User: A tyrosine near the end of a helix marks this site on the cellobiose-specific IIA component of the Enterococcus PTS system.

The target sequence is: MDSEKIQEISFELILASGDARTMIHQAFEQMRISSCQEAQELLDTANDSLVKAHRIQSKMLQEYASGTSFTCDILLIHAQDHLMTTMTLREVALEMLRIYQKMNRLEEAIQCRSADGE

The starting 92-residue minibinder is: SSMLKVMKSFLKVVKAREMSALEYIVPMKLFAGEYDYHVRYGGDYDDDDEEDDPEELRAVFIETMTTLPKKLAAQLKEEAKTNPALAAFLNQ

Folding the sequences together gives this model.
């Protein structure tokens, strides 16, 4: 695979990962203001970008397994790291969302208890 | 087209191909990332993944991950013959 094609793939991976990372950060912001439904929607949308990027990497693996050689390219290495860390960040964000959802339910329960007019 | 076929083909290439130490980085990251994705999400090889034996997939993964360090160590030892700083580092 020539260097120009590797750079095109690298930019595509970086952009897809970057779009997903932006949405994940926005989801954290929504969690902090108790907007968990919006946070979930952002994390679902981020996944669409990550699936697209993963399919590009799957195709590259198949090409390598068929005998295509790749040059070592620092941009491609960065792009691969960016994708992997973004996928992990989204998984962590999903767990954080479950924690925030539980905290919001506990806060509602406390408020309902204080409304008891005995 | 199955995940197992792709992984076996990758292992054959790794065993056969003469590569510098830096040339392992991209292929290794592609291989490890694909296996990790398959374990987490079931992968994108829909019609073939359901027929693959999970124990055979794991065995091929382990063999590949064992093969790569051995080849890399051999390459580093060969490179150290012309690089005194690398030779000193490897002898620590």
């Amino acid at each position: 695979m020539d260097s120009e094609k590797i750079q095109e793939i690298s930019f595509e991976l970086i952009l897809a990962s970057g779009d997903a990372r932006t949405m994940i950060h926005q989801a954290f912001e929504q969690m902090r203001i108790s907007s968990c439904q919006e946070a979930q929607e952002l994390l679902d949308t981020a996944n669409d970008s990550l699936v697209k990027a993963h399919r590009i990497q799957s195709k590259m693996l198949q090409e390598y397994a068929s005998g295509t050689s790749f040059t070592c390219d620092i941009l491609l290495i960065h792009a691969q790291d960016h994708l992997m860390t973004t996928m992990t960040l989204r998984e962590v964000a999903l767990e954080m969302l479950r924690i925030y959802q539980k905290m919001n339910r506990l806060e509602e329960a406390i408020q309902c208890r204080s409304a008891d007019g005995e | 087209s199955s995940m197992l076929k792709v992984m076996k083909s990758f292992l054959k290439v790794v065993k056969a191909r003469e590569m510098s130490a830096l040339e392992y980085i991209v292929p290794m990251k592609l291989f490890a990332g694909e296996y990790d994705y398959h374990v987490r999400y079931g992968g994108d090889y829909d019609d073939d993944d359901e027929e693959d034996d999970p124990e055979e997939l794991r065995a091929v993964f382990i063999e590949t991950m064992t093969t790569l360090p051995k080849k890399l160590a051999a390459q580093l030892k060969e490179e150290a013959k012309t690089n005194p700083a690398l030779a000193a580092f490897l002898n620590q």

How do they meet?

Expert: That tyrosine, target Y64, touches the binder's first two helices, and the second runs on toward target E91. All structures and binding outcomes here are computed, not measured. Each mutant is built from and compared with the reference, the best design so far.

User: True or false: F31A binds less tightly than the starting design.

Expert: True, predicted binding is weaker. In binder helix 2, F31 only grazes target L61, and the mutant has no reliable placement, so contacts leave the loss unexplained.

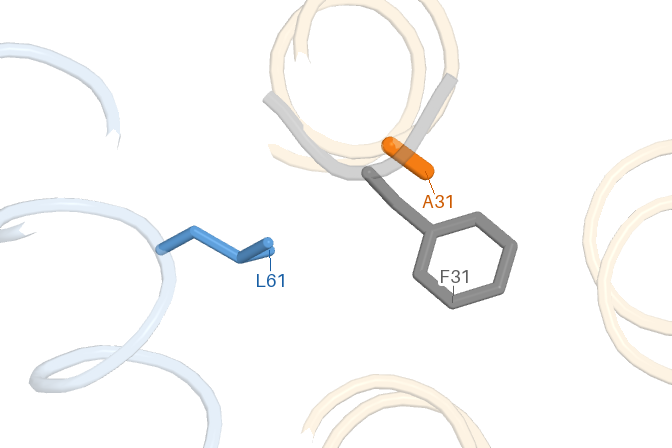
F31A beside target L61, with the old side chain gray, the new orange and target residues blue. The close-ups each come from a single predicted structure, whose polar contacts are dashed; the description keeps to bonds found in a majority of the models.

User: Does R40D weaken or strengthen the grip?

Expert: It greatly weakens the predicted grip. R40, in helix 2, forms a salt bridge with target E91. The mutant's position is uncertain, but aspartate would presumably repel that glutamate.

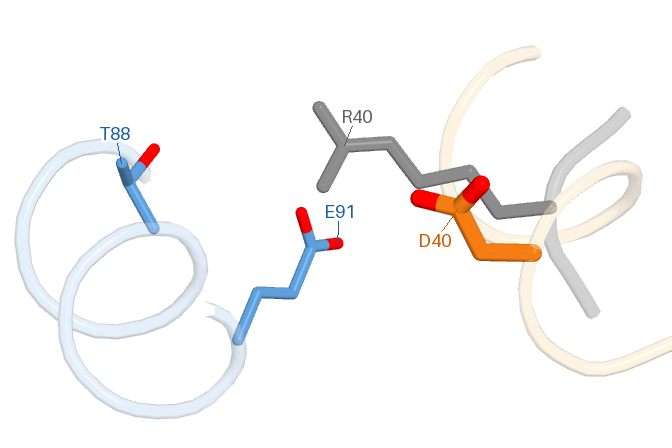
R40D with target T88 and E91.

User: Which way does V26T shift affinity?

Expert: Predicted affinity falls steeply. V26, in helix 2, rests against target L76. No dependable pose emerges with threonine, which is similar in size but may bury a hydroxyl at a greasy contact.

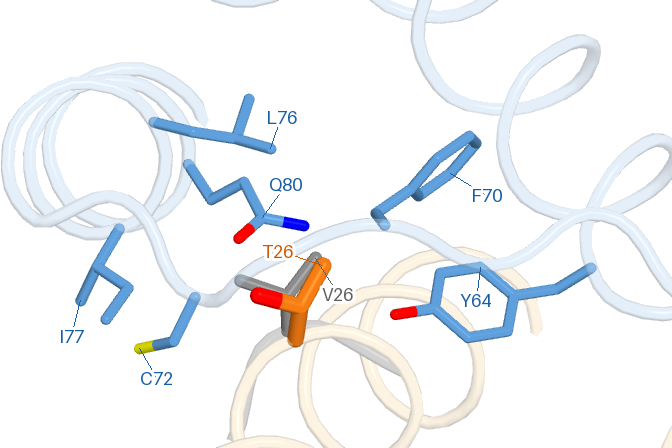
V26T among target F70, L76 and I77.

User: Would M19Q, F31A and G33L together mature affinity?

Expert: Yes, predicted affinity rises greatly, and this mutant becomes the reference. In helix 2, G33 hardly reaches target M84, whereas L33 nestles against target Q57, Q80, L83 and M84. Loop residue 19 goes from brushing target Y64 to hydrogen-bonding with it, while A31 still skims target L61. Leucine plausibly fills empty space, though its share is not isolated. F31A carries forward despite losing alone.

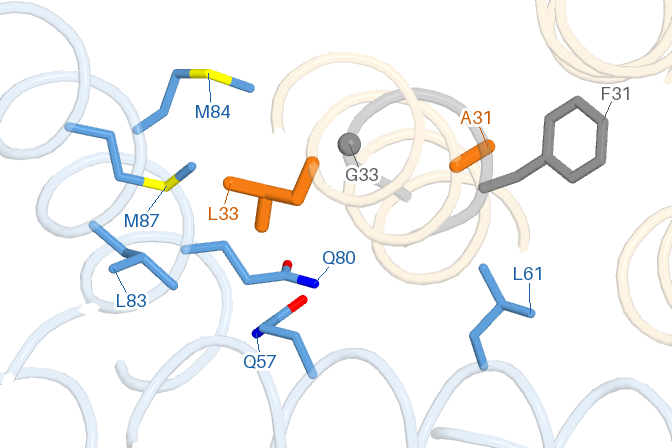
G33L and F31A with target Q57, L61, Q80, L83 and M84.

User: Suppose L22I, V26E and R40A go in. Is that an upgrade?

Expert: No, a large predicted downgrade, with no trustworthy pose. In the reference's helix 2, L22 touches target C72, V26 meets target F70 and L76, and R40 pairs with target E91. Burying a charge and removing a salt bridge could both hurt.

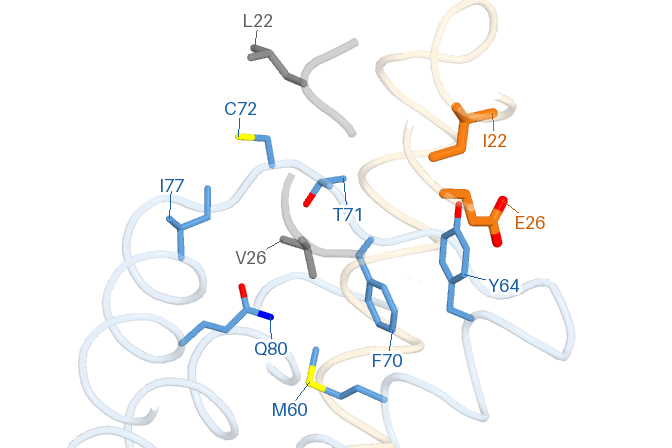
V26E and L22I overlaid on the reference pose, near target F70, C72 and Q80.

User: Do R17K, E23S and D36I make the binder stickier?

Expert: No, it is predicted to be about equally sticky, so the reference stays. In the loop, K17 keeps arginine's hydrogen bonds to the target backbone at G67 and T68 and adds one to target S69. In helix 2, position 23 stays peripheral and I36 leans more fully on target M84, but E34 loses its bond to target S58. These changes may cancel.

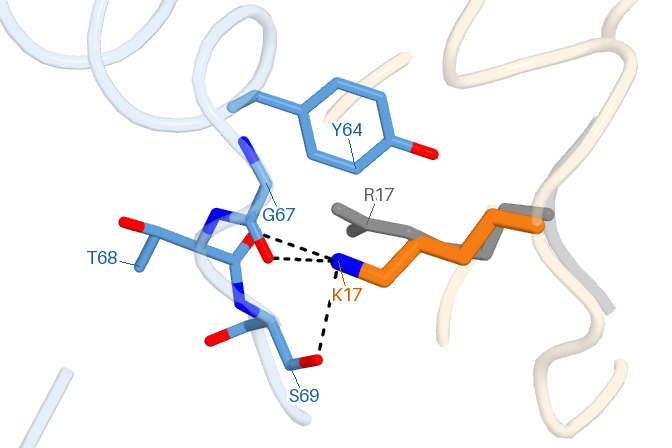
R17K with target Y64, G67, T68 and S69.

User: True or false: E34D binds less tightly than the reference.

Expert: True, far less tightly by prediction. E34, in helix 2, hydrogen-bonds to target H54 and S58 and lies against target L61. The mutant cannot be placed confidently, but aspartate keeps the charge, so its shorter reach is the likely problem.

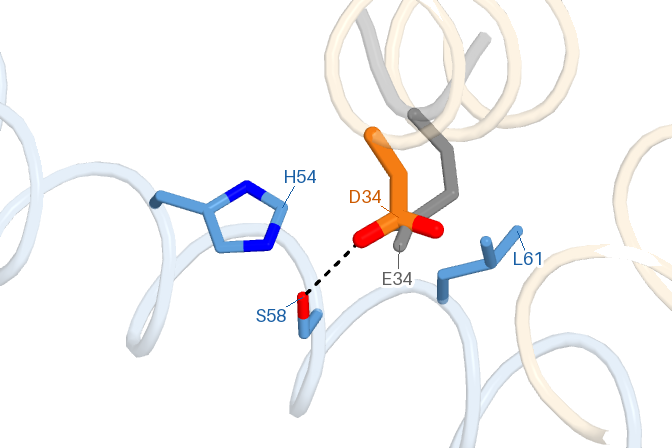
E34D with target H54, S58 and L61.

User: Does S9K loosen or tighten the grip?

Expert: Neither, the predicted grip is essentially unchanged, and serine stays. In helix 1, lysine makes fuller contact with target A65, but binder V26 and E34 lose hydrogen bonds.

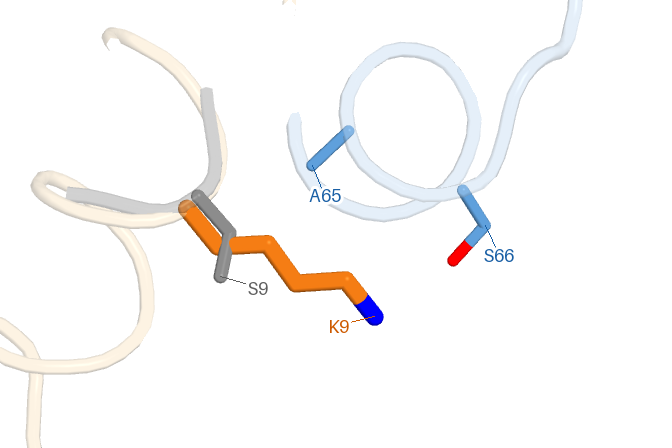
S9K with target A65 and S66.

User: Predict how R17M, Y24L and Y37R shift affinity.

Expert: Sharply downward in the prediction, with no settled pose. Methionine cannot make loop R17's side-chain hydrogen bonds, and arginine replaces a helix 2 ring lying on target H54 and M87. Y24 has no lasting target contact, but the effects cannot be separated.

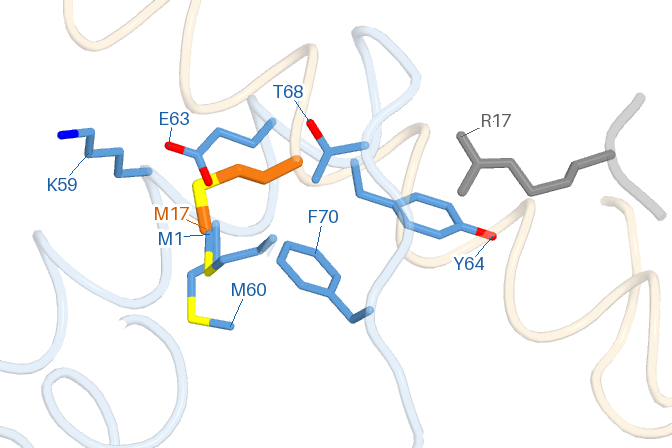
R17M overlaid on the reference pose, near target E63, Y64 and T68.

User: Would A32Y, L33F and Y37L count as affinity-maturing?

Expert: No, they severely erode predicted affinity, leaving the pose uncertain. Along helix 2, A32 only brushes target M84, L33 fits between target Q57 and M84, and Y37 meets target H54 and M87. Crowding at 33 or losing the ring at 37 could be responsible.

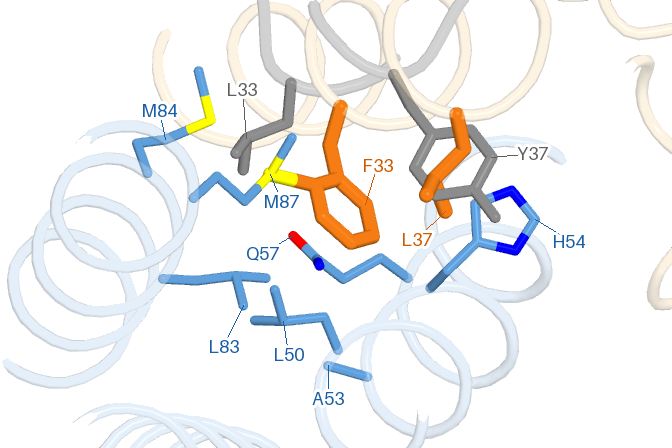
L33F and Y37L with target H54, Q57, M84 and M87.

User: Would swapping in Q19V, A32Y and E34H be an upgrade?

Expert: No, a large downgrade is expected, and no convincing complex emerges. Valine cannot keep loop Q19's hydrogen bond to target Y64, histidine may fit poorly where E34 meets target H54 and S58, and Y32 adds bulk near target M84. Any could contribute.

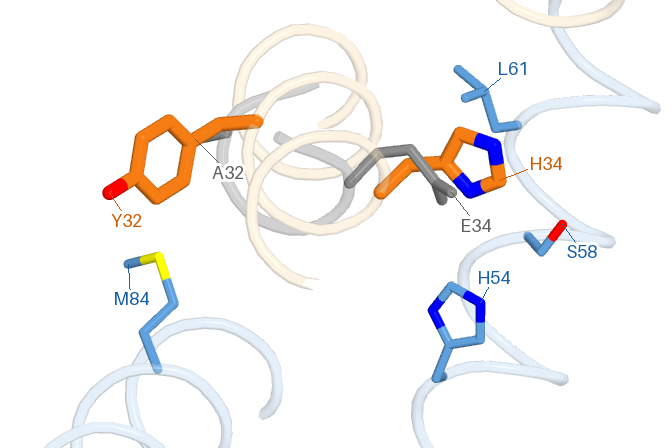
E34H and A32Y with target H54, S58, L61 and M84.

User: Does P27L make the binder stickier?

Expert: Yes, it is predicted to be stickier and becomes the reference. Both side chains touch target Y64, but leucine may steady helix 2. Binder M3 and V6 gain contact with target L61, and S9 with target A65. Some contacts disappear, including Q19's hydrogen bond, suggesting the binder resettles.

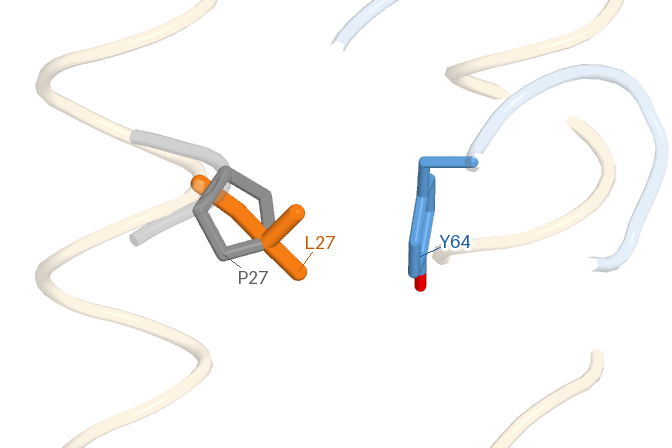
P27L beside target Y64.

User: True or false: the F10Y, L27Y and Y37H mutant binds less tightly.

Expert: True, modelled binding is far weaker, with no reliable placement. F10, in helix 1, joins L27 against target Y64, while Y37 meets target H54. The larger, more polar tyrosines may crowd the first patch, though H37 could also matter.

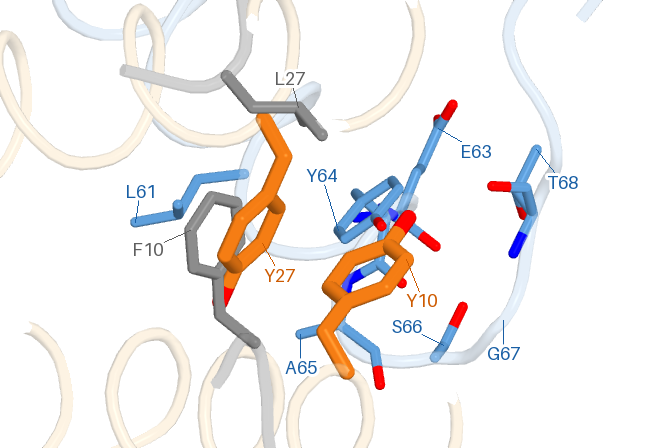
F10Y and L27Y overlaid on the reference pose, near target L61, Y64 and A65.

User: Do F10I, K29S and L30V weaken or strengthen the grip?

Expert: They greatly weaken the predicted grip. F10 and helix 2's L30 both touch target L61, and K29 forms a salt bridge with target D81. The new pose is unresolved, but smaller side chains probably leave gaps, and serine lacks the charge.

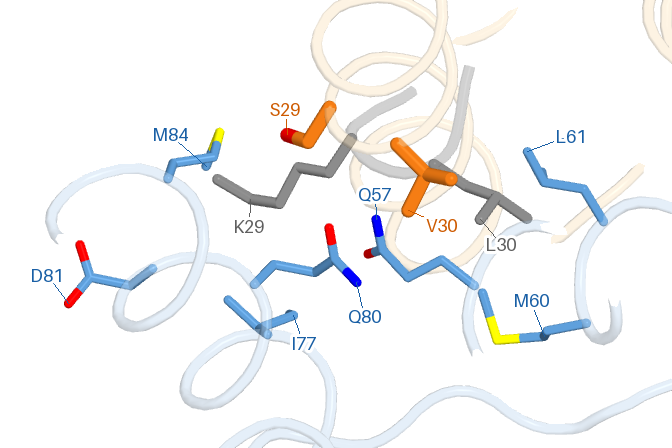
L30V and K29S with target M60, L61, Q80 and D81.

User: Which way does S9K move affinity in this reference?

Expert: Neither way, predicted affinity is about level, so the reference stands. Serine and lysine both touch target A65, and binder L33's added contact with target Q80 brings no clear benefit.

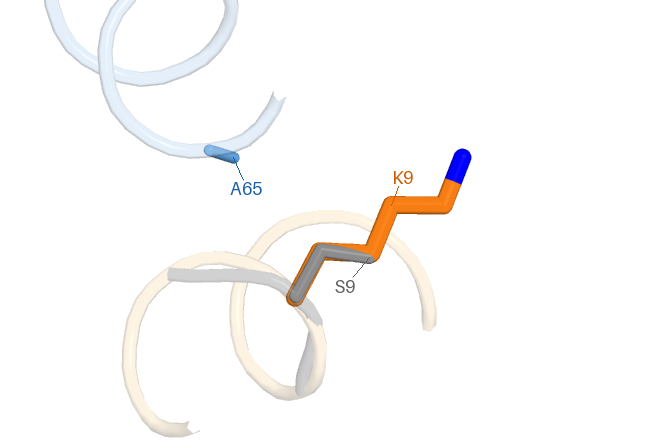
S9K beside target A65.

User: Would S9K, A32W and E34F mature affinity?

Expert: Yes, predicted affinity improves, making this the reference. In helix 2, W32 reaches target M84, where alanine has no steady contact. F34 gives up glutamate's hydrogen bond to target H54 but still lies against target S58 and L61. Since S9K alone is neutral, the aromatic substitutions probably help, though neither is isolated.

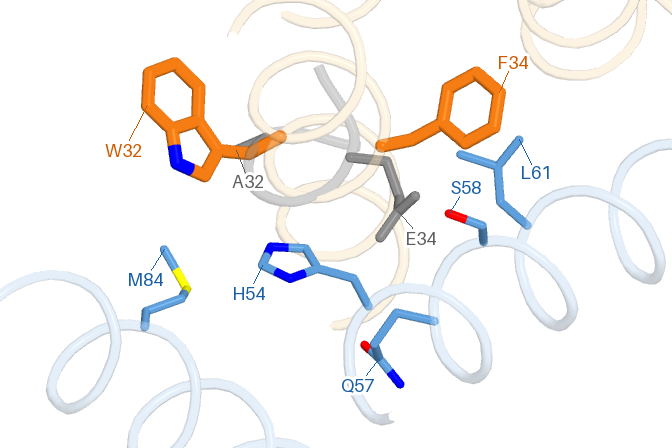
E34F and A32W with target H54, S58, L61 and M84.

User: Which design is best overall?

Expert: This last one, carrying S9K, M19Q, P27L, F31A, A32W, G33L and E34F. It is predicted to bind far better than the start, with a confidently modelled interface.

Its sequence is: SSMLKVMKKFLKVVKAREQSALEYIVLMKLAWLFYDYHVRYGGDYDDDDEEDDPEELRAVFIETMTTLPKKLAAQLKEEAKTNPALAAFLNQ

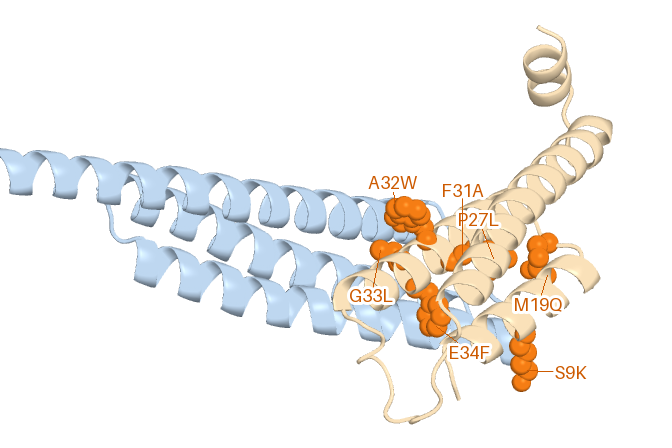
The final complex, with the target pale blue, the binder pale orange and substituted side chains as orange spheres.

User: What does this target want from a binder?

Expert: The predictions favor a hydrophobic face: binder F10 and L27 against target Y64, V26 against target L76, L30 against target M60 and L61, and L33 against target L83 and M84. Aromatics at binder 32, 34 and 37 extend it, although much of this evidence comes from combined substitutions. Positive side chains at binder 29 and 40 pair with target D81 and E91, and arginine or lysine at 17 bonds to the target's loop backbone.

They disfavor polarity at binder 26, an acid at 40 and a short aspartate at 34. Bulk alone is no recipe: mutants containing Y10 with Y27, or Y32, or F33 all fare poorly, though the individual blame is uncertain.